# Reshaping a nanobody against a Streptomyces N-acetyltransferase domain

The target is an N-acetyltransferase domain-containing protein from Streptomyces.

Target sequence: MTAMQTRHARPDDAAAVAGVHVRSWQVAFSGLVPQHYLDAMTPSREEPAWKTRIAAARWPALGVLVAETEAGIVGFAGFGPSEGIPAIAETGTLYAEPEVWGTGIGKQLMLATMATLERADYTQASNC

Starting nanobody, numbered sequentially along the chain: DVQLVESGGGVVQPGGSLRLSCVASGFIFHLFLMGWYRQAPGKEREKVAHIILGGPPNYADSAKGRFTISRDESKNTVYLQMNSLRPEDTAAYYCSASDQITLEAYWGQGTLVTVSS

Computed backbone of the complex, before any changes:
């Protein structure tokens, strides 16, 4: 039995986060996005951008949460305002390894994201 | 070069409808969070709606039930269908694009929507 927890991503998680993103995309968007684009996605090409994104976190309003088990990171949620867009708490993206879809990990990540954003701002909408 | 080109704005009576379009180029459309923002004179720019591929649309409270955001991956285009328009919807409407990984954001030049009797 593998315990699952959510936690703040660290820069050293970037490779795992990129892996989850690429594998989730290749399964989820087959037939919806050109196949040559999906085939060209690799974790190593995304990893530098994820490392920068994770390192730039400004908790609790901007960051990446990861879902971690004994087998490693199986999901993540990224949130926060884009550069130059007014600072409003918003739910951005949520991805999980295809093997854990339908297991409740996505819901756990969403709940942790909403709780984090509520701490960021009492006076603004918690969901964007 | 990143470009976002809005169209579909205009003058309409209260209760009317408009459909805004934004054609995107210069980036991988599929990876971007696409959205519509608006700015009325003397007010701050505010979210109207946004949509990421594979996720549900997100709407500001003022837009819920009246506006629909959608995206067409084959045309690199995002739409805003605006129904039951009110004078308070009068604003410049801006298409936005945000890279879901880096959070870099880009804006179009805007299209004017005027709702007046």
């Amino acid at each position: 039995m593998t315990a699952m927890q959510t936690r703040h991503a660290r820069p050293d998680d970037a490779a795992a986060v990129a892996g989850v993103h690429v594998r989730s995309w290749q399964v989820a968007f087959s037939g919806l996005v050109p196949q040559h684009y999906l085939d060209a996605m690799t974790p190593s090409r995304e990893e530098p951008a994820w490392k920068t994104r994770i390192a730039a976190a400004r908790w609790p309003a901007l960051g990446v949460l990861v879902a971690e088990t004994e087998a490693g990171i199986v999901g993540f949620a990224g949130f926060g305002p884009s550069e130059g867009i007014p600072a409003i708490a918003e739910t951005g993206t949520l991805y999980a390894e295809p093997e854990v879809w339908g297991t409740g990990i996505g819901k756990q990540l969403m709940l942790a994201t909403m709780a984090t954003l509520e701490r960021a701002d009492y006076t603004q909408a918690s969901n964007c | 070069d990143v470009q976002l080109v809005e169209s579909g704005g205009g003058v309409v009576q209260p209760g009317g409808s408009l459909r805004l379009s934004c054609v995107a180029s210069g980036f991988i459309f599929h990876l971007f969070l696409m959205g519509w923002y608006r700015q009325a004179p003397g007010k701050e720019r505010e979210k109207v709606a946004h949509i990421i591929l594979g996720g549900p649309p997100n709407y500001a409270d003022s837009a819920k039930g009246r506006f629909t955001i959608s995206r067409d991956e084959s045309k690199n285009t995002v739409y805003l269908q605006m129904n039951s328009l009110r004078p308070e919807d009068t604003a410049a409407y801006y298409c936005s694009a945000s890279d879901q990984i880096t959070l870099e954001a880009y804006w179009g030049q805007g299209t004017l929507v005027t709702v007046s009797s």

All structures and binding effects here are computed predictions, not measurements.

## The three CDR loops

Given G54->D/S98->Y, the nanobody's predicted binding drops sharply. In the starting design, our first incumbent, G54 in CDR2 grazes target F29 and S98 in CDR3 hydrogen-bonds to target S82. The mutant has no reliable pose, so crowding by the larger side chains is only a guess.

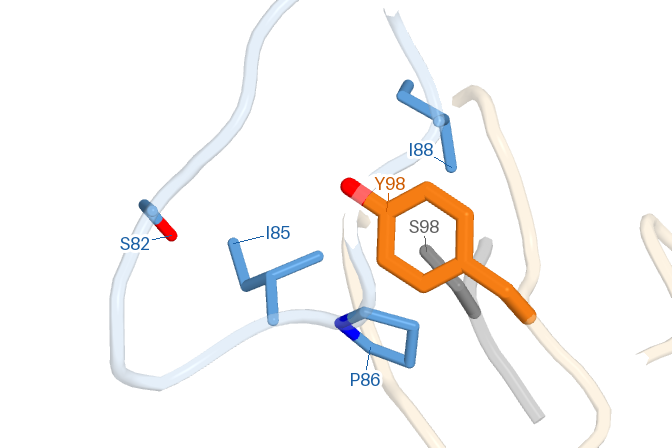
S98->Y, with the old side chain gray, the new one orange, and target S82, I85, P86 and I88 blue. Each close-up shows one of several predicted models, with close polar atoms joined by dashes; the text follows the consensus of the predictions, so the two can differ.

What L31->Y/Q100->L produces is much weaker predicted binding. L31 in CDR1 rests against target W25 and Y37, while binder Q100 hydrogen-bonds to target H21 and Y95. A leucine side chain cannot make those bonds, but the mutant's placement is too uncertain to blame either swap.

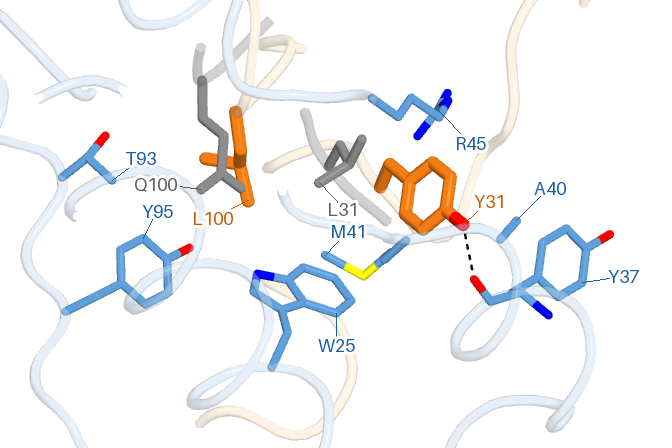
L31->Y/Q100->L with target W25, Y37, T93 and Y95.

Bottom line on I28->V/I101->V/L103->S: far poorer modelled binding. Binder I28 leans on target Y37, binder I101 nestles among target H21, E46, A49 and W50, and binder L103 meets target R53 and S82. Each swap trims hydrophobic surface, which may be why no convincing complex emerges.

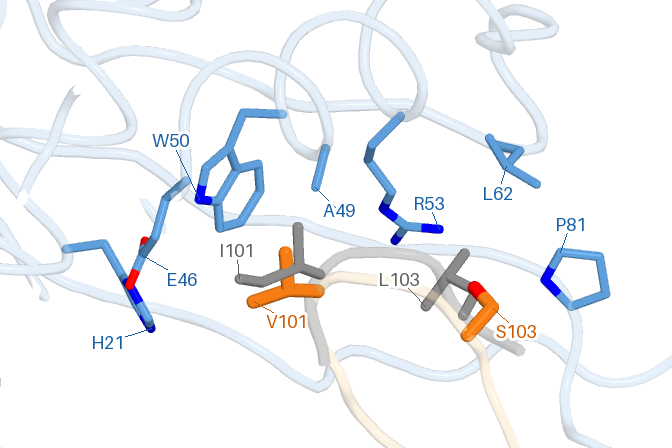
I101->V/L103->S with target H21, E46, W50 and R53.

Computed binding, given H30->Y/L31->Q, stays about level. Binder Y30 keeps the histidine's contacts with target W25, V33 and P34 and adds target Y37. Binder Q31 gives up target W25 but hydrogen-bonds to that same tyrosine. This part of CDR1 seems tolerant, and the starting design remains the incumbent.

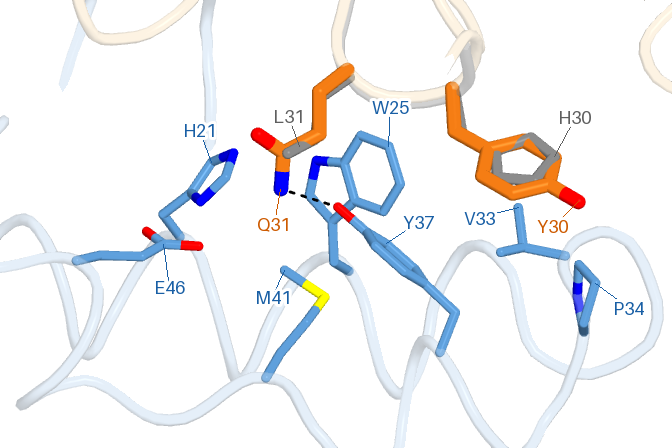
H30->Y/L31->Q with target W25, V33, P34 and Y37.

## CDR3 and the target's strands

What N58->K/S98->R/L103->W produces is tighter predicted binding, and this mutant becomes the incumbent. Binder R98 trades the serine's hydrogen bond for salt bridges to target E83 and E90. Binder W103 keeps the leucine's contact with target R53, spreads across target L62, F79, G80, E90 and G92, and hydrogen-bonds to the backbone of target P81. Glycines leave the backbone exposed, which plausibly suits a broad, flat ring. K58 in CDR2 only brushes target N127 and C128.

The pose shifts too: the binder's framework Y37 gains hydrogen bonds to target S82 and G84, while binder Q100 loses those to target H21 and Y95. No single swap can take the credit.

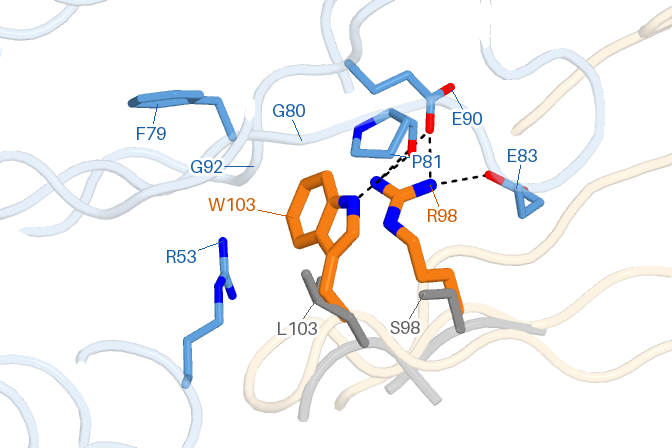
S98->R/L103->W with target R53, F79, P81, E83 and E90.

Bottom line on I28->Y/W103->Q: far poorer predicted binding than the new incumbent's. Of the tryptophan's partners, glutamine keeps only target R53. Binder Y28 skims target R45 from a position that had no stable contact, so the missing ring is the likelier cause.

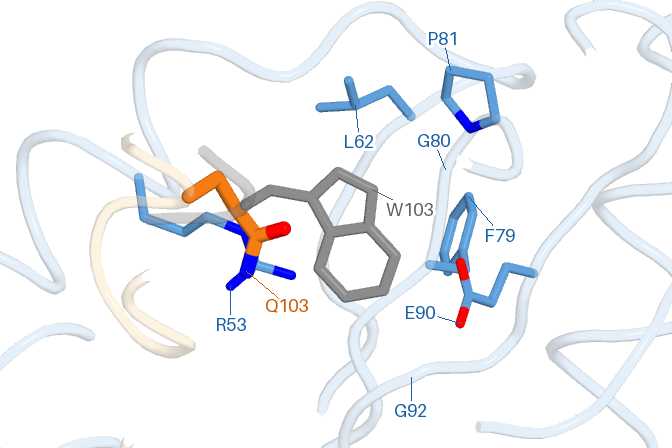
W103->Q with target R53, L62, F79 and P81.

Modelled binding, given I52->R/L53->F/I101->T, falls steeply. In the incumbent's CDR2, I52 touches target C128 and L53 lies against target W25 and F29. Threonine would bring a hydroxyl into the niche that binder I101 fills beside target W50, but without a dependable pose the cause stays open.

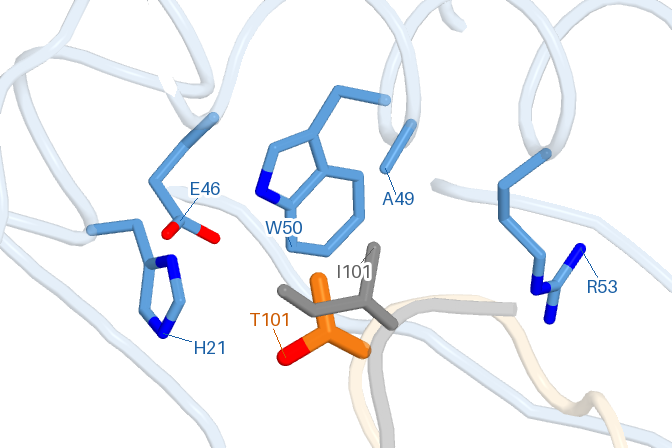
I101->T with target H21, E46, A49, W50 and R53.

What I101->W/W103->A produces is much weaker computed binding, with no trustworthy pose. Tryptophan may be too large for the isoleucine's niche, and alanine could hardly cover the surface around target F79 and G80.

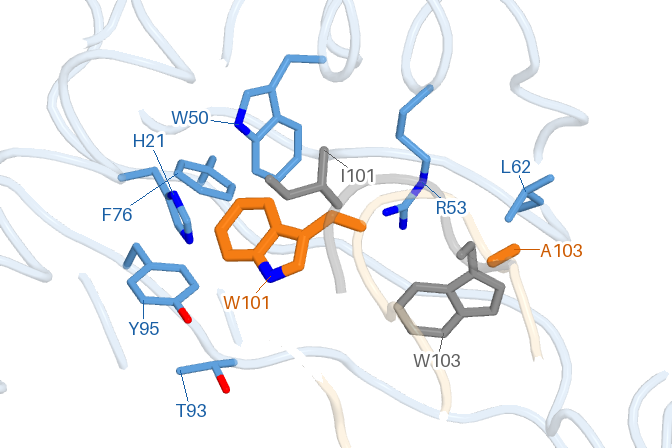
I101->W/W103->A laid onto the incumbent's pose, with target H21, W50, R53 and L62.

## Around the target's glutamates

Bottom line on L33->M/H50->E: far poorer expected binding. Binder H50 hydrogen-bonds to the backbone of target N127 and rests on target C128. Its replacement puts a negative charge near target E90, and the two probably repel. Binder position 33 makes only glancing contact before and after.

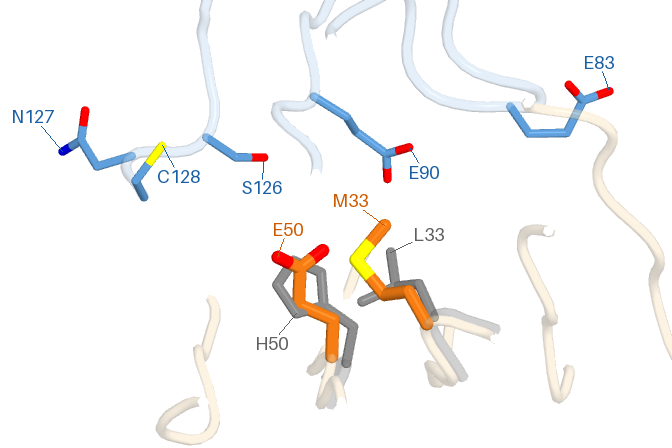
L33->M/H50->E with target E83, E90, N127 and C128.

Given L31->E/R98->H/I101->D, predicted binding drops sharply and no credible pose remains. Histidine, mostly neutral, is a poor substitute in the salt bridges to target E83 and E90. The other swaps replace hydrophobic contacts with acids, one by target W25 and one by the already negative target E46. Any of these could hurt.

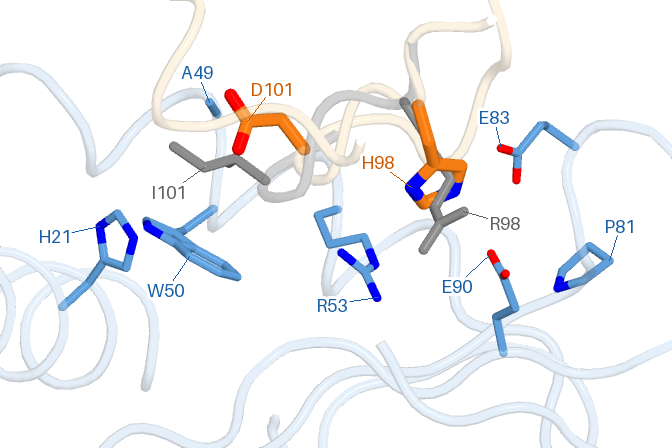
R98->H/I101->D laid onto the incumbent's pose, with target W50, R53, E83 and E90.

What S96->A/Q100->K produces is much weaker modelled binding. Alanine removes the hydroxyl that links binder S96 to target E83. Binder Q100 by now only grazes target W50, G92 and T93, though a charged lysine may be hard to accommodate there. The mutant cannot be placed well enough to tell.

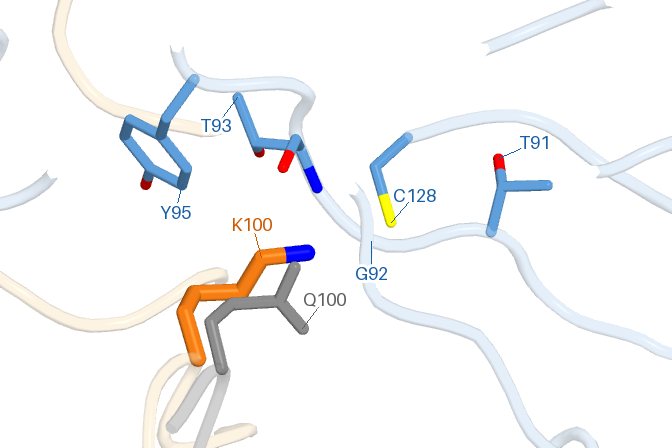
Q100->K with target T91, G92, T93 and Y95.

## The aromatic patches and the flanks of CDR3

Bottom line on L53->N/I101->L: far poorer predicted binding, again without a reliable pose. Asparagine is a polar partner for the rings of target W25 and F29. Leucine matches isoleucine in size but branches differently, so shape may matter beside target W50, although the asparagine alone could explain the loss.

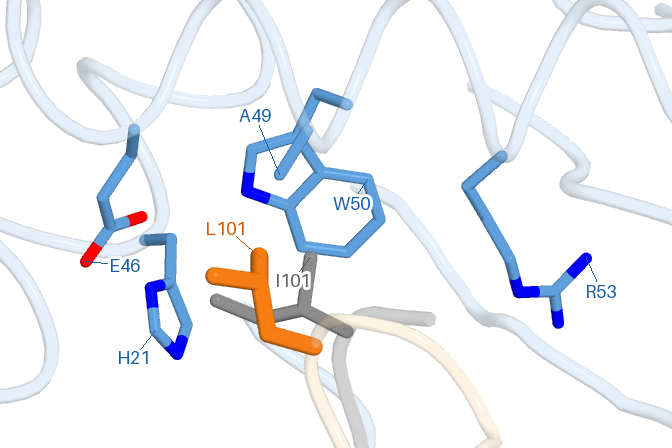
I101->L with target H21, E46, A49 and W50.

Computed binding, given H30->M/K58->S/W103->Y, falls a long way. Binder Y103 hydrogen-bonds to the backbone of target G80 and P81 but loses target F79, E90 and G92, suggesting that a smaller ring covers too little. Binder M30 exchanges target V33 for M41 and binder S58 stays peripheral, and either may contribute.

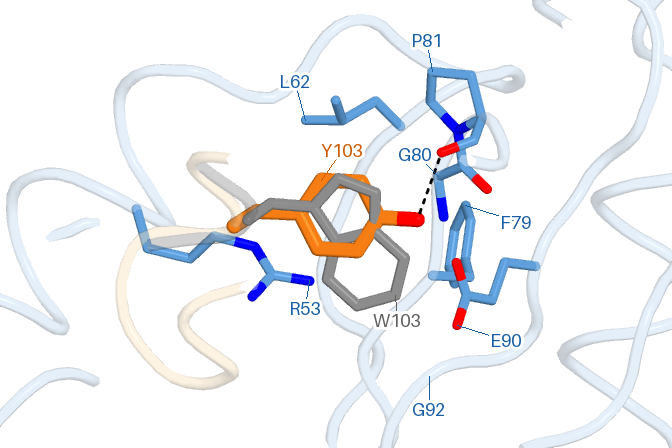
W103->Y with target F79, G80, P81, E90 and G92.

What S96->I/A105->G produces is weaker predicted binding. Both binder positions face target E83: isoleucine forfeits the serine's hydrogen bond, and glycine gives up most of the alanine's contact. A looser hold on that target loop may explain the decline, since binder Y37 also lets go of target G84.

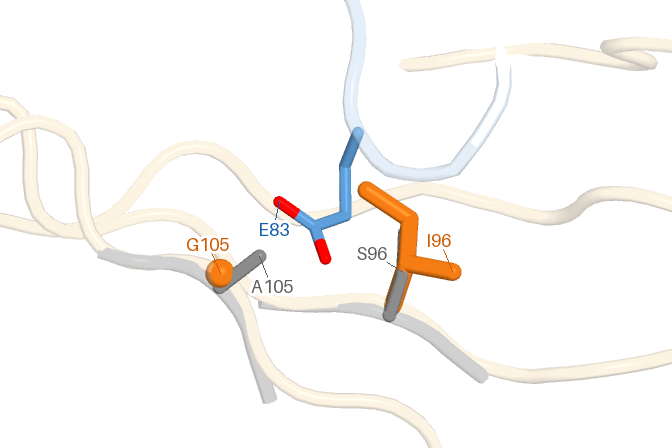
S96->I/A105->G with target E83.

Bottom line on I52->H/P56->F/I101->V: much poorer modelled binding. Histidine replaces a hydrophobic contact with target C128, and valine offers the niche by target W50 one carbon less. Binder P56 has no lasting contact to lose. With no settled pose, the contacts cannot single out a cause.

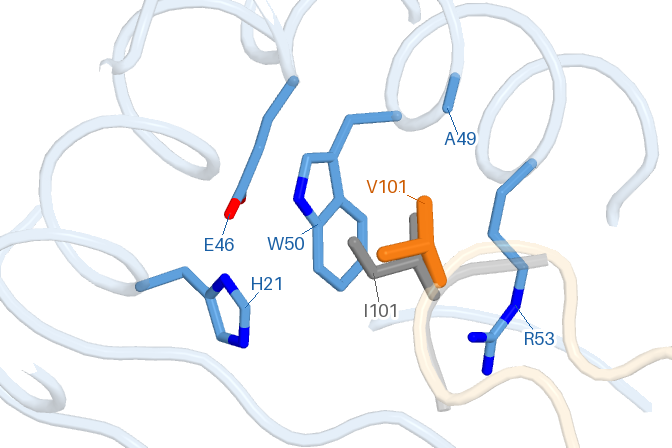
I101->V with target H21, E46, A49 and W50.

Given L53->F/S96->P, expected binding drops steeply. Binder F53 keeps target F29 but exchanges W25 for V33. Proline loses the bond to target E83 and may distort the base of CDR3. New framework contacts with target I85 apparently do not compensate.

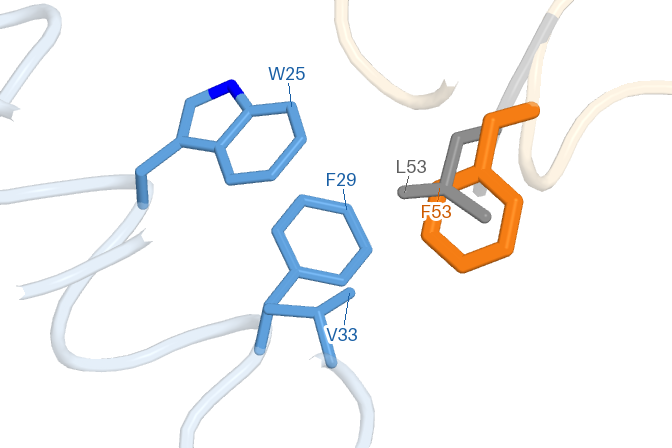
L53->F with target W25, F29 and V33.

What H30->F/W103->L produces is much weaker predicted binding. Binder F30 keeps the histidine's partners and adds target P34, whereas the restored leucine holds only target R53. That points to the loss of tryptophan as the main cost, even with binder R98 in place.

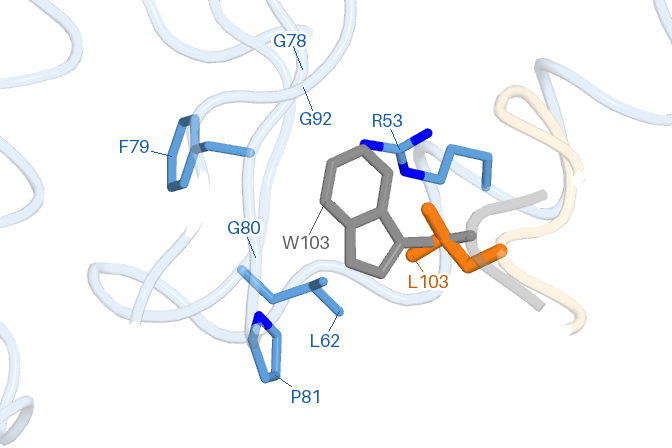
W103->L with target R53, L62, F79 and G80.

Bottom line on I28->H/A105->G: improved predicted binding, and both swaps are kept. Where the isoleucine had no stable partner, binder H28 hydrogen-bonds to target Y37, and neighbouring binder F27 settles against target Y37 and A40. Binder G105 again only skims target E83. Since that glycine also appears in a weaker mutant, histidine is the likelier source of the gain, though neither swap is tested alone.

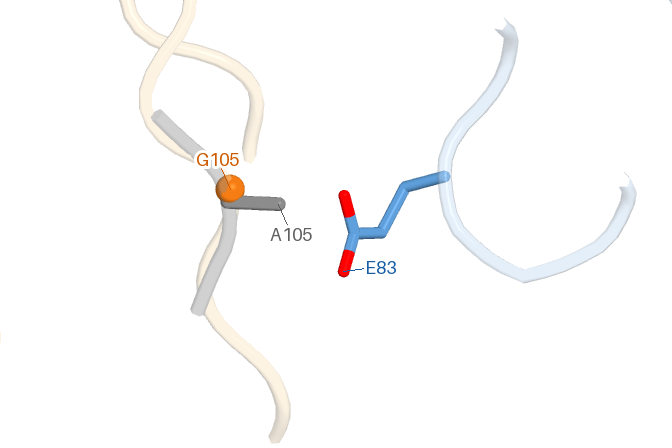
A105->G with target E83.

## The whole interface

The best design carries I28->H/N58->K/S98->R/L103->W/A105->G and is predicted to bind far better than the starting nanobody.

Final sequence: DVQLVESGGGVVQPGGSLRLSCVASGFHFHLFLMGWYRQAPGKEREKVAHIILGGPPKYADSAKGRFTISRDESKNTVYLQMNSLRPEDTAAYYCSARDQITWEGYWGQGTLVTVSS

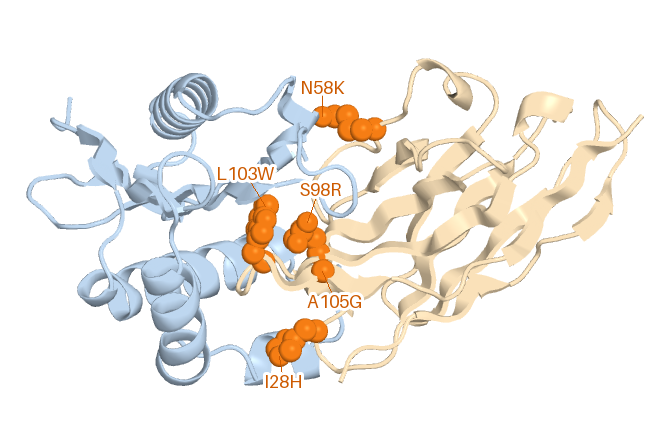
The final complex, with the target pale blue, the binder pale orange and the side chains that differ from the start as orange spheres.

Because swaps always arrive in groups, each position's preference is an inference. In the binder's CDR3, the predictions favor tryptophan at 103 to cover the strands around target F79, G80 and G92, arginine at 98 to pair with target E83 and E90, and isoleucine at 101 beside target W50. The polar S96 and Q100 also look worth keeping.

In CDR1, they favor a hydrogen-bonding histidine at 28 facing target Y37, with some freedom at 30 and 31. In CDR2, they favor leucine at 53 against target W25 and F29, and H50 and I52 beside target C128. They argue against acids near the target's glutamates, anything smaller than tryptophan at binder position 103, and even conservative replacements at 101.